We start with a nanobody of 115 residues, resting against two helical stretches of its target and the loop between them. The target is a hemerythrin-like domain-containing protein from a Chitinophagaceae bacterium. Every structure and outcome here is a computational prediction, untested by experiment.

The target sequence: MVQVDISQLSGECSVWRETLRQHREELTNDETKLREIAGKSLSKEQLQDVEHLHNQFHIQLINIHDLKQAIKVHDRKINFEKVAFNGHANEDSYARHESLHEEYQNMLQTLEDLRSEFKEFIKST

The starting nanobody: QVQLVESGGALVQPGGSLRLSCAASGFTLSDYTTRWYRQAPGKEREWVAGMLPFADATSYEDSVKGRFTISRDDARNTVYLQMNSLKPEDTAVYYCNVVLDDQYWGQGTQVTVSS

Backbone model:
Amino acid sequence: MVQVDISQLSGECSVWRETLRQHREELTNDETKLREIAGKSLSKEQLQDVEHLHNQFHIQLINIHDLKQAIKVHDRKINFEKVAFNGHANEDSYARHESLHEEYQNMLQTLEDLRSEFKEFIKST
Amino acid sequence: QVQLVESGGALVQPGGSLRLSCAASGFTLSDYTTRWYRQAPGKEREWVAGMLPFADATSYEDSVKGRFTISRDDARNTVYLQMNSLKPEDTAVYYCNVVLDDQYWGQGTQVTVSS
């Protein structure tokens, strides 16, 4: 038997959402710092970098919100199914959980790469 | 339909001033980076100034710093290039540029600085 306890799945959802919340806060702080730098005289290359980073921060803040909401909806569904189906979720819900896990891992990699890019930009200013 | 129309180019004496305008239609100018370029006869088009859509961040090519100022009037959907202390080497066709889904250019406006 390879089914995972729903309490474990719900615990994972909580961890994923908290981690994404922390990344959202860090990106918001980085955006504030970017705006401070953007208020200064910039070289041509710096203007291009600031434009790129601003666009990426905007896109990723939206993506974080959407993923957090998708995880929240999923978590509510599996907890309803736990009650309705004697501690088990639908097969589609287990598959959905793995799909969200992959999206979460990909999001973390994207956010880490973006943050590294921002830190390199800060060093060069 | 995206359009950019430059105006304000003229013949001026060295030390004079001009203000170029770039009127935009088909999109909201303040949502995008606006750039000014110039091209003298037989030379490559060169970047002059840029303005980001946020924080009103600006940047200038070294030879125009302190003499040229980029600004924007959101109500008129227009970007400006104020050019002071003009020199003969500023003689060129001036173009405004934005990048949306594609790169867009105006038709250009001729600035001639001659004694």

We number sequentially along each chain, without an antibody numbering scheme. Most of the contact comes from the binder's second variable loop, CDR2. Its Phe54 lies among target Leu34, Arg35, Ala38, Val50 and His54, its Leu52 against target Leu47, Val50 and Glu51, and its Ala57 on target Ala38. Binder Ser59 reaches the target's loop.

Elsewhere, target Glu51 makes a hydrogen bond with binder Thr33 and a salt bridge with the binder's own Arg35, while Trp47 in the binder's framework leans on target Lys44. This is our first working design, and only a variant that outranks it takes its place.

## Trial 1: position 59

With Ser59→Ala, the nanobody ranks far better, and this becomes the working design. Serine hydrogen-bonds to the backbone of target Leu42, Ser43 and Lys44 and touches target Leu47. Alanine gives up those bonds and nestles against both leucines. A buried hydroxyl must shed its water, so a methyl group may be the easier fit beside these greasy side chains.

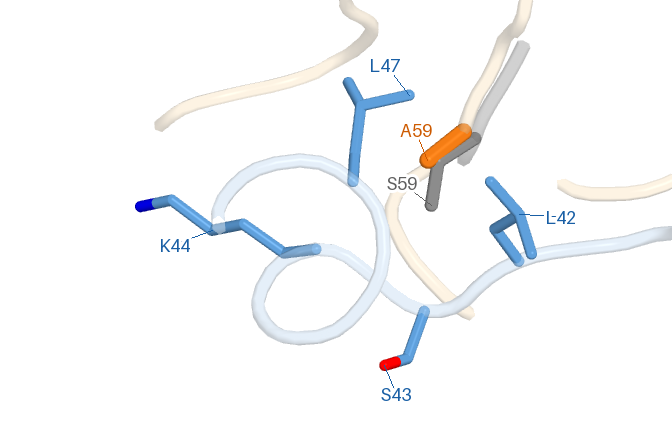
Ser59→Ala beside target Leu42, Ser43, Lys44 and Leu47, with the old side chain gray, the new one orange and the target blue. Dashes in these pictures mark polar contacts in a single prediction; the description keeps to bonds found in a majority of the models.

## Trial 2: positions 52 and 57

Leu52→Pro/Ala57→Gly is predicted to be very damaging. The leucine had covered target Leu47, Val50 and Glu51, and the alanine target Ala38; now the nanobody cannot be placed reliably. Proline restricts a backbone and glycine loosens it, so the loop may change shape, but we cannot separate their effects.

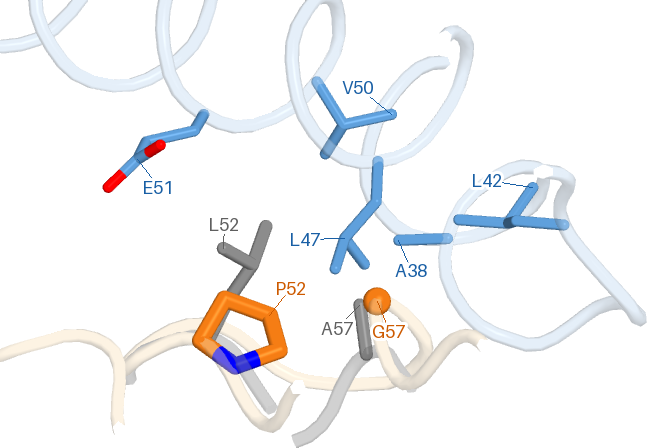
Leu52→Pro/Ala57→Gly laid onto the earlier pose, near target Ala38, Leu47, Val50 and Glu51.

## Trial 3: positions 59 and 103

Ala59→Ser/Gln103→Glu ranks worse. Serine recovers its hydrogen bonds to the target loop and touches target Leu42 and Leu47, while binder position 103, in CDR3, makes no lasting contact either way. The loss agrees with the first trial, though the added charge could contribute.

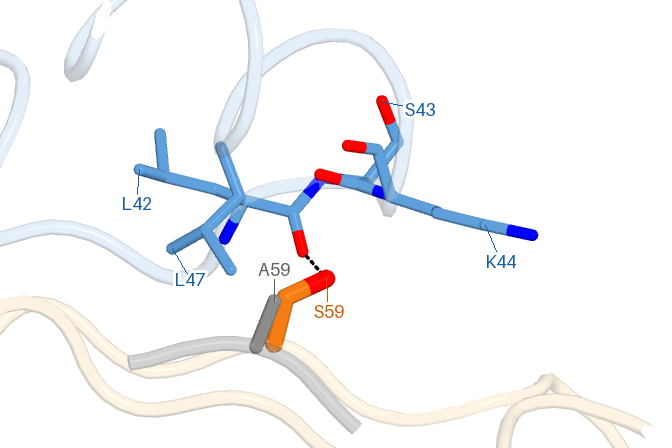
Ala59→Ser beside target Leu42, Ser43, Lys44 and Leu47.

## Trial 4: positions 52 and 54

Predicted binding is much weaker with Leu52→Pro/Phe54→Pro, and no dependable pose emerges. Along with the leucine, we lose an aromatic ring that in the working design spans target Glu31, Leu34, Arg35, Ala38, Val50 and His54. Proline probably cannot cover so much surface, and the pair may also distort the loop.

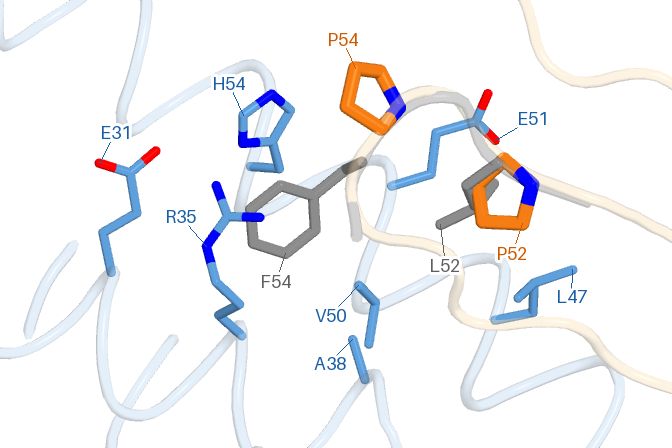
Leu52→Pro/Phe54→Pro laid onto the earlier pose, near target Arg35, Ala38, Leu47, Val50 and His54.

## Trial 5: positions 55 and 59

Next comes Ala55→Gly/Ala59→Ser, which ranks far worse. Binder Ala55 had only brushed target Arg35 and Ala38, while binder Ala59 sat against the target's leucines. The variant has no convincing placement, perhaps because a looser loop compounds the cost of serine.

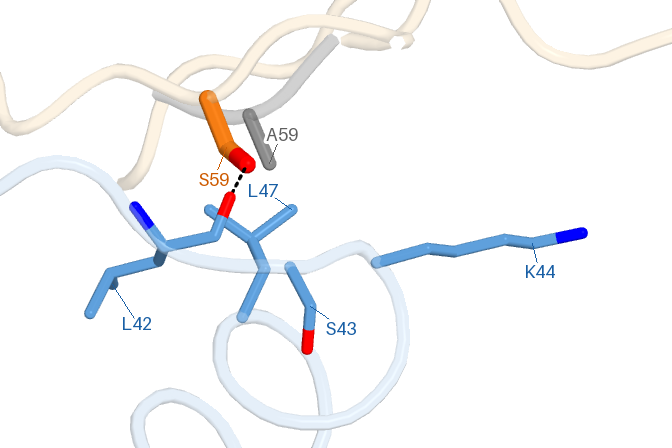
Ala59→Ser with target Leu42, Ser43, Lys44 and Leu47.

## Trial 6: positions 59 and 101

Ala59→Ser/Asp101→Leu is expected to be a much weaker binder. Alanine's fit against target Leu42 and Leu47 gives way to an uncertain pose. Binder Asp101 had no stable contact with the target, so the contacts do not explain what part its replacement plays.

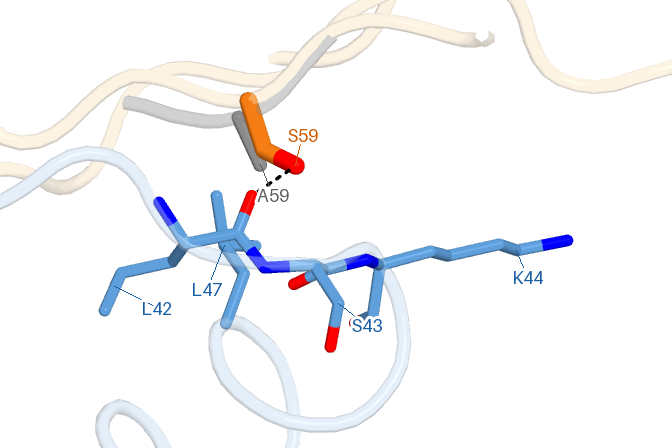
Target Leu42, Ser43, Lys44 and Leu47 around Ala59→Ser.

## Trial 7: positions 52 and 54

With Leu52→Gln/Phe54→Tyr, the modelled interface deteriorates sharply, leaving no trustworthy pose. Both original side chains press on the largely nonpolar surface around target Val50. An amide and a hydroxyl may be costly to bury there, although either mutation could account for the loss.

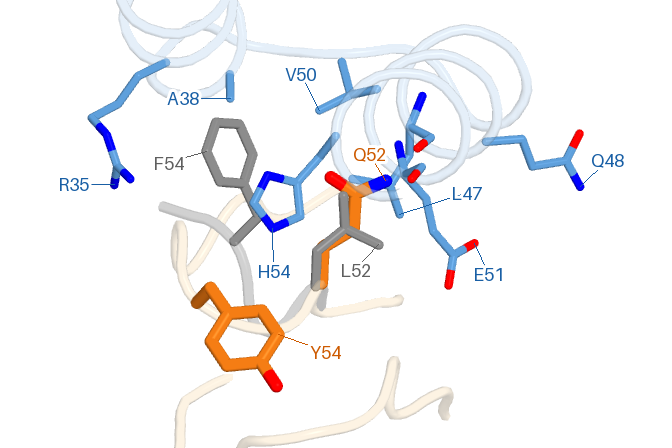
Leu52→Gln/Phe54→Tyr laid onto the earlier pose, near target Ala38, Leu47, Val50, Glu51 and His54.

## Trial 8: positions 53 and 57

Pro53→Gly/Ala57→Gly ranks better, and both glycines join Ala59 in the working design. Binder position 53 has no steady contact before or after, but position 57 trades its packing on target Ala38 for a hydrogen bond between their backbones.

The neighbours adjust too. Binder Leu52 and Ala55 settle onto target Ala38, and binder Phe54 gains a backbone hydrogen bond to target Arg35 while letting go of target Leu34. Together, the glycines plausibly let the loop lie closer along the helix.

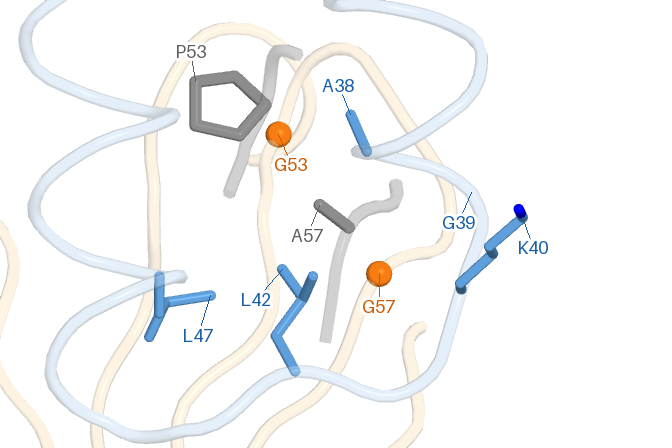
Pro53→Gly/Ala57→Gly with target Ala38, Gly39, Lys40, Leu42 and Leu47.

## Trial 9: positions 57 and 59

For Gly57→Ala/Ala59→Ser, predicted binding is far weaker. Yet the new alanine keeps the backbone bond to target Ala38 and packs against it and target Leu42, and serine again bonds to the target loop, though it loses the packing on Leu42. These contacts do not explain so large a drop: a busier interface need not rank better.

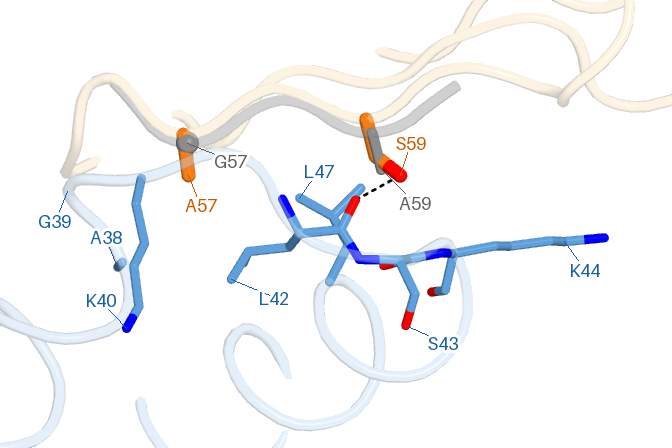
Gly57→Ala/Ala59→Ser beside target Ala38, Leu42, Ser43, Lys44 and Leu47.

## Trial 10: positions 54 and 56

Phe54→Tyr/Asp56→Trp ranks far worse. Tyrosine still lies against target Arg35, Ala38, Val50 and His54, but the backbone hydrogen bond to that arginine disappears. Aspartate had grazed target Ala38 and Gly39, and tryptophan, for all its bulk, only grazes Ala38. Either mutation might disturb how the loop sits.

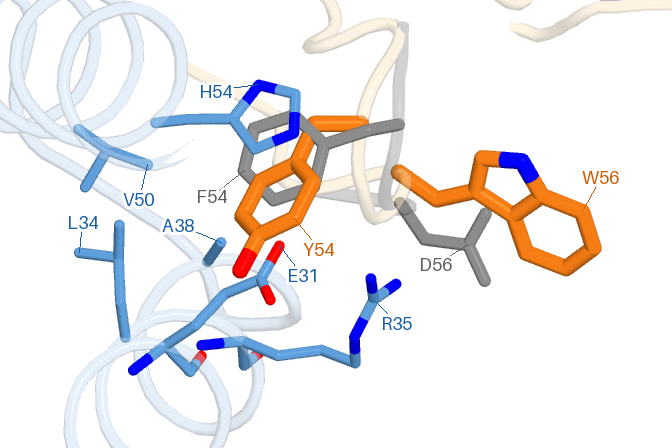
Phe54→Tyr/Asp56→Trp with target Arg35, Ala38, Val50 and His54.

## Trial 11: position 58

On its own, Thr58→Gly is predicted to be highly damaging. The backbone hydrogen bond with target Leu42 survives, but the nanobody shifts and its Thr33 stops packing against target Glu51. Threonine's branched side chain may steady this stretch of backbone in a way glycine cannot.

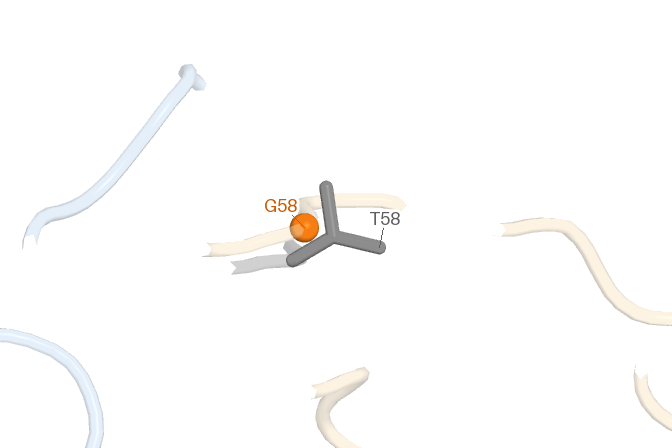
Thr58→Gly, with no target residue close enough to be drawn.

## Trial 12: positions 51 and 54

We expect a far weaker binder from Met51→Ser/Phe54→Ile, which finds no reliable position on the target. Methionine had only skimmed target Leu47, whereas phenylalanine bridged both helical stretches. Losing the flat ring is a plausible cause, but methionine may also support the loop from within.

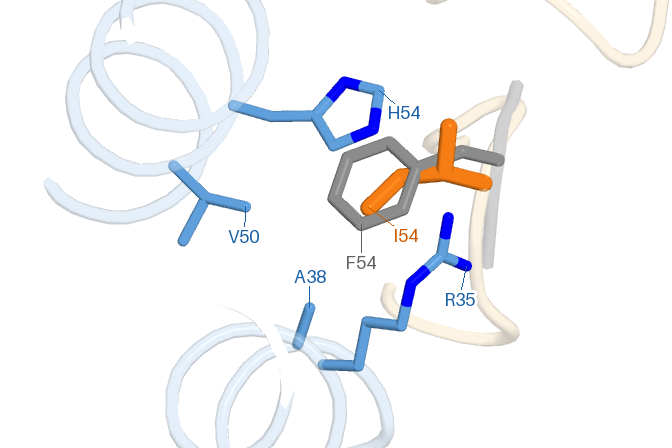
Phe54→Ile with target Arg35, Ala38, Val50 and His54.

## Trial 13: positions 59 and 100

Ala59→Ser/Leu100→Pro is predicted to be tolerated, ranking about level, so the working design stays. Serine exchanges packing on target Leu42 for its familiar loop hydrogen bonds, and binder Thr58 gains a backbone bond with target Lys40. Binder position 100 has no persistent contact in either form. Serine's cost apparently depends on its setting, and the proline may offset it indirectly.

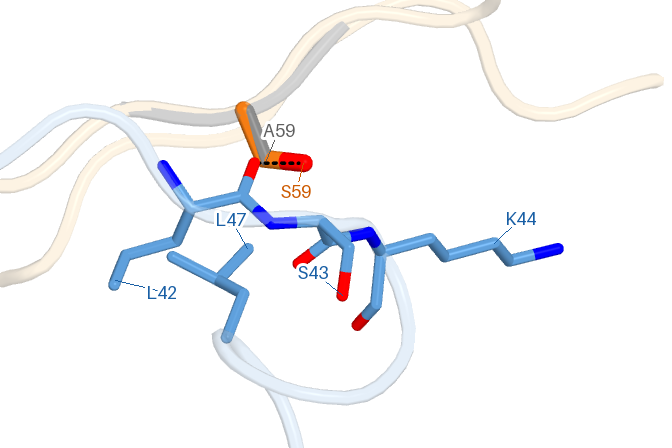
Ala59→Ser next to target Leu42, Ser43, Lys44 and Leu47.

## Trial 14: position 55

The modelled interface deteriorates badly with Ala55→Pro. Alanine had rested on target Ala38, and with proline no clear pose remains. Proline lacks a backbone amide hydrogen and allows few backbone angles, so it probably conflicts with the turn the loop makes here.

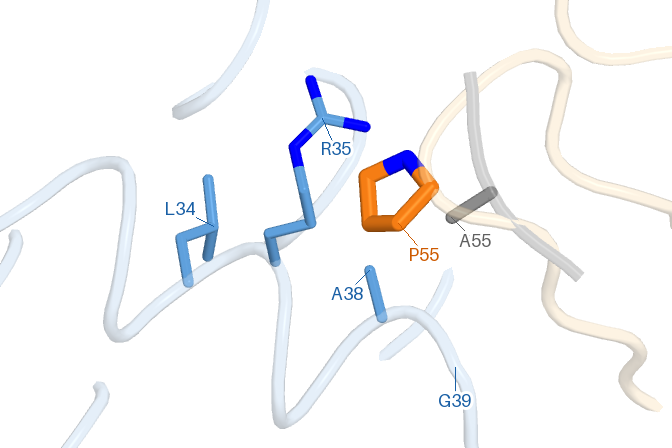
Ala55→Pro laid onto the earlier pose, near target Leu34, Arg35, Ala38 and Gly39.

## Trial 15: position 54

Phe54→Gln ranks far worse, and the nanobody can no longer be placed with confidence. This time position 54 changes alone, so we can assign the loss to it. A flexible, polar amide seems a poor substitute for a ring lying across target Arg35, Ala38, Val50 and His54.

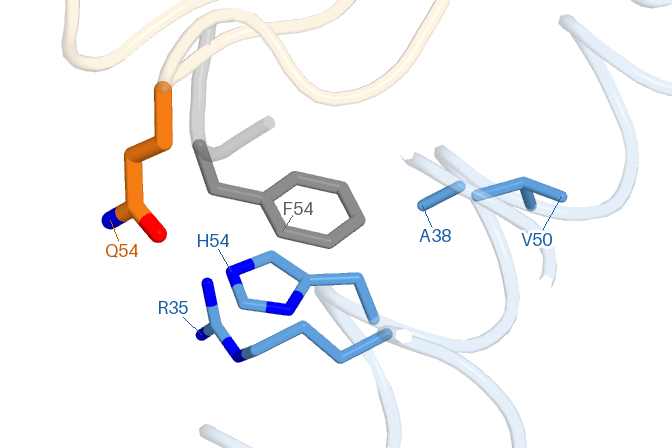
Phe54→Gln laid onto the earlier pose, near target Arg35, Ala38, Val50 and His54.

## Trial 16: positions 56 and 57

Asp56→Gln/Gly57→Asp makes predicted binding much weaker and leaves the pose unresolved. Binder Asp56 had hardly met the target, but Gly57 was bonded to the backbone of target Ala38. A charged side chain may be hard to fit at such close range, though this pair does not isolate it.

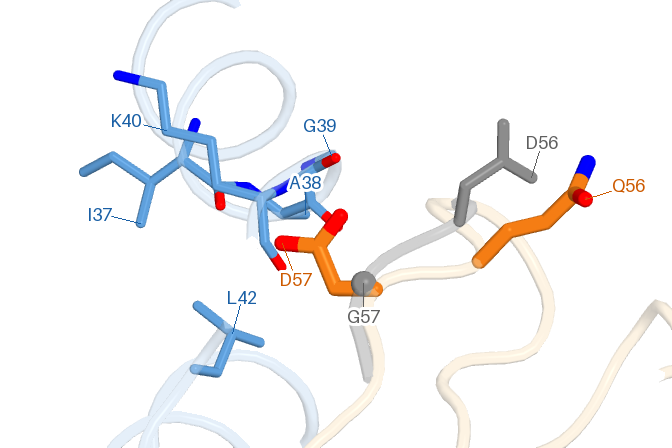
Asp56→Gln/Gly57→Asp laid onto the earlier pose, near target Ala38, Gly39, Lys40 and Leu42.

## Trial 17: positions 55 and 57

Ala55→Pro/Gly57→Ala is predicted to be severely damaging. Both original residues engaged target Ala38, one by packing and the other through its backbone, and now there is no credible pose. Since this proline was enough to do that alone, we learn little about the alanine.

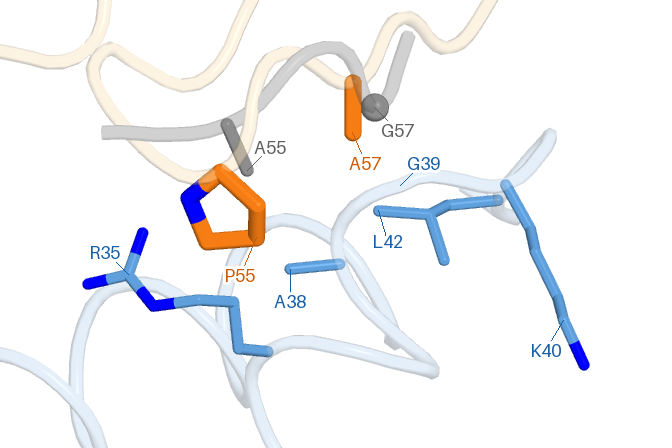
Ala55→Pro/Gly57→Ala laid onto the earlier pose, near target Arg35, Ala38, Gly39 and Leu42.

## Trial 18: positions 51 and 52

With Met51→Asn/Leu52→Pro, the modelled interface improves, and we keep both mutations. Asparagine, like methionine, only brushes target Leu47. Proline retains leucine's contacts with target Ala38 and Leu47 and swaps target Val50 for Leu42.

Around them, binder Arg35 reaches target Leu47, binder Phe54 regains target Leu34, and binder Thr58 adds a backbone bond with target Lys40. Binder Thr33 loses its hydrogen bond to target Glu51.

Recall that this proline appeared in far worse variants in trials 2 and 4. There it preceded Pro53, and here it sits between Asn51 and Gly53, which may let the loop accommodate it. Neither mutation is tested alone, so the credit goes to the pair.

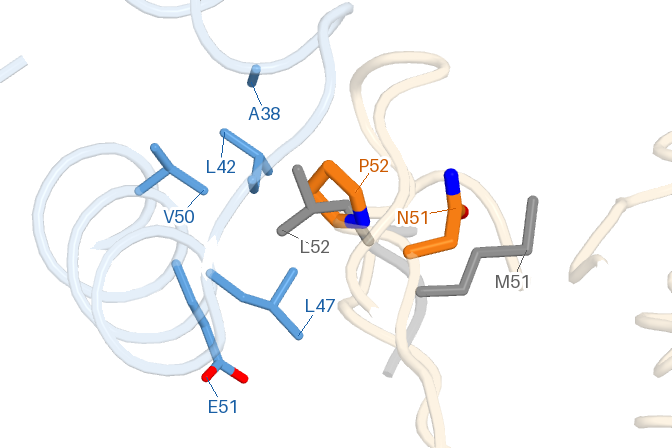
Met51→Asn/Leu52→Pro with target Ala38, Leu42, Leu47, Val50 and Glu51.

## What the target asks of a binder

This last working design is the best overall, carrying Met51→Asn/Leu52→Pro/Pro53→Gly/Ala57→Gly/Ser59→Ala, all in CDR2. It ranks far better than the start, with moderate confidence in its predicted interface.

The final sequence: QVQLVESGGALVQPGGSLRLSCAASGFTLSDYTTRWYRQAPGKEREWVAGNPGFADGTAYEDSVKGRFTISRDDARNTVYLQMNSLKPEDTAVYYCNVVLDDQYWGQGTQVTVSS

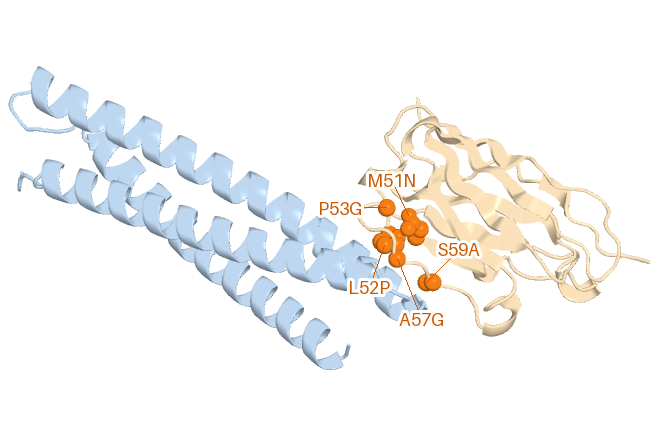
The whole final complex, with the target pale blue, the binder pale orange and the side chains that differ from the start as orange spheres.

The predictions favor a CDR2 that lies close against the target, with phenylalanine at binder position 54 spanning target Leu34, Arg35, Ala38, Val50 and His54. Around it they favor compact, nonpolar side chains: Ala55 on target Ala38, Ala59 on target Leu42 and Leu47, and Pro52 against that same patch when flanked by Asn51 and Gly53.

They also favor backbone pairing, from binder Gly57 to target Ala38 and from binder Thr58 to target Lys40 and Leu42. Binder Thr33 and Arg35 still meet target Glu51, the arginine through a salt bridge, and binder Trp47 still meets target Lys44, though no trial tests these positions.

The predictions argue most directly against glutamine at binder position 54, proline at 55, glycine at 58 and, in most settings, serine at 59. Every other replacement of Phe54 also fares poorly, though always with a second mutation. What they favor overall is to keep that ring, keep its neighbours small, and judge each glycine or proline by the loop around it.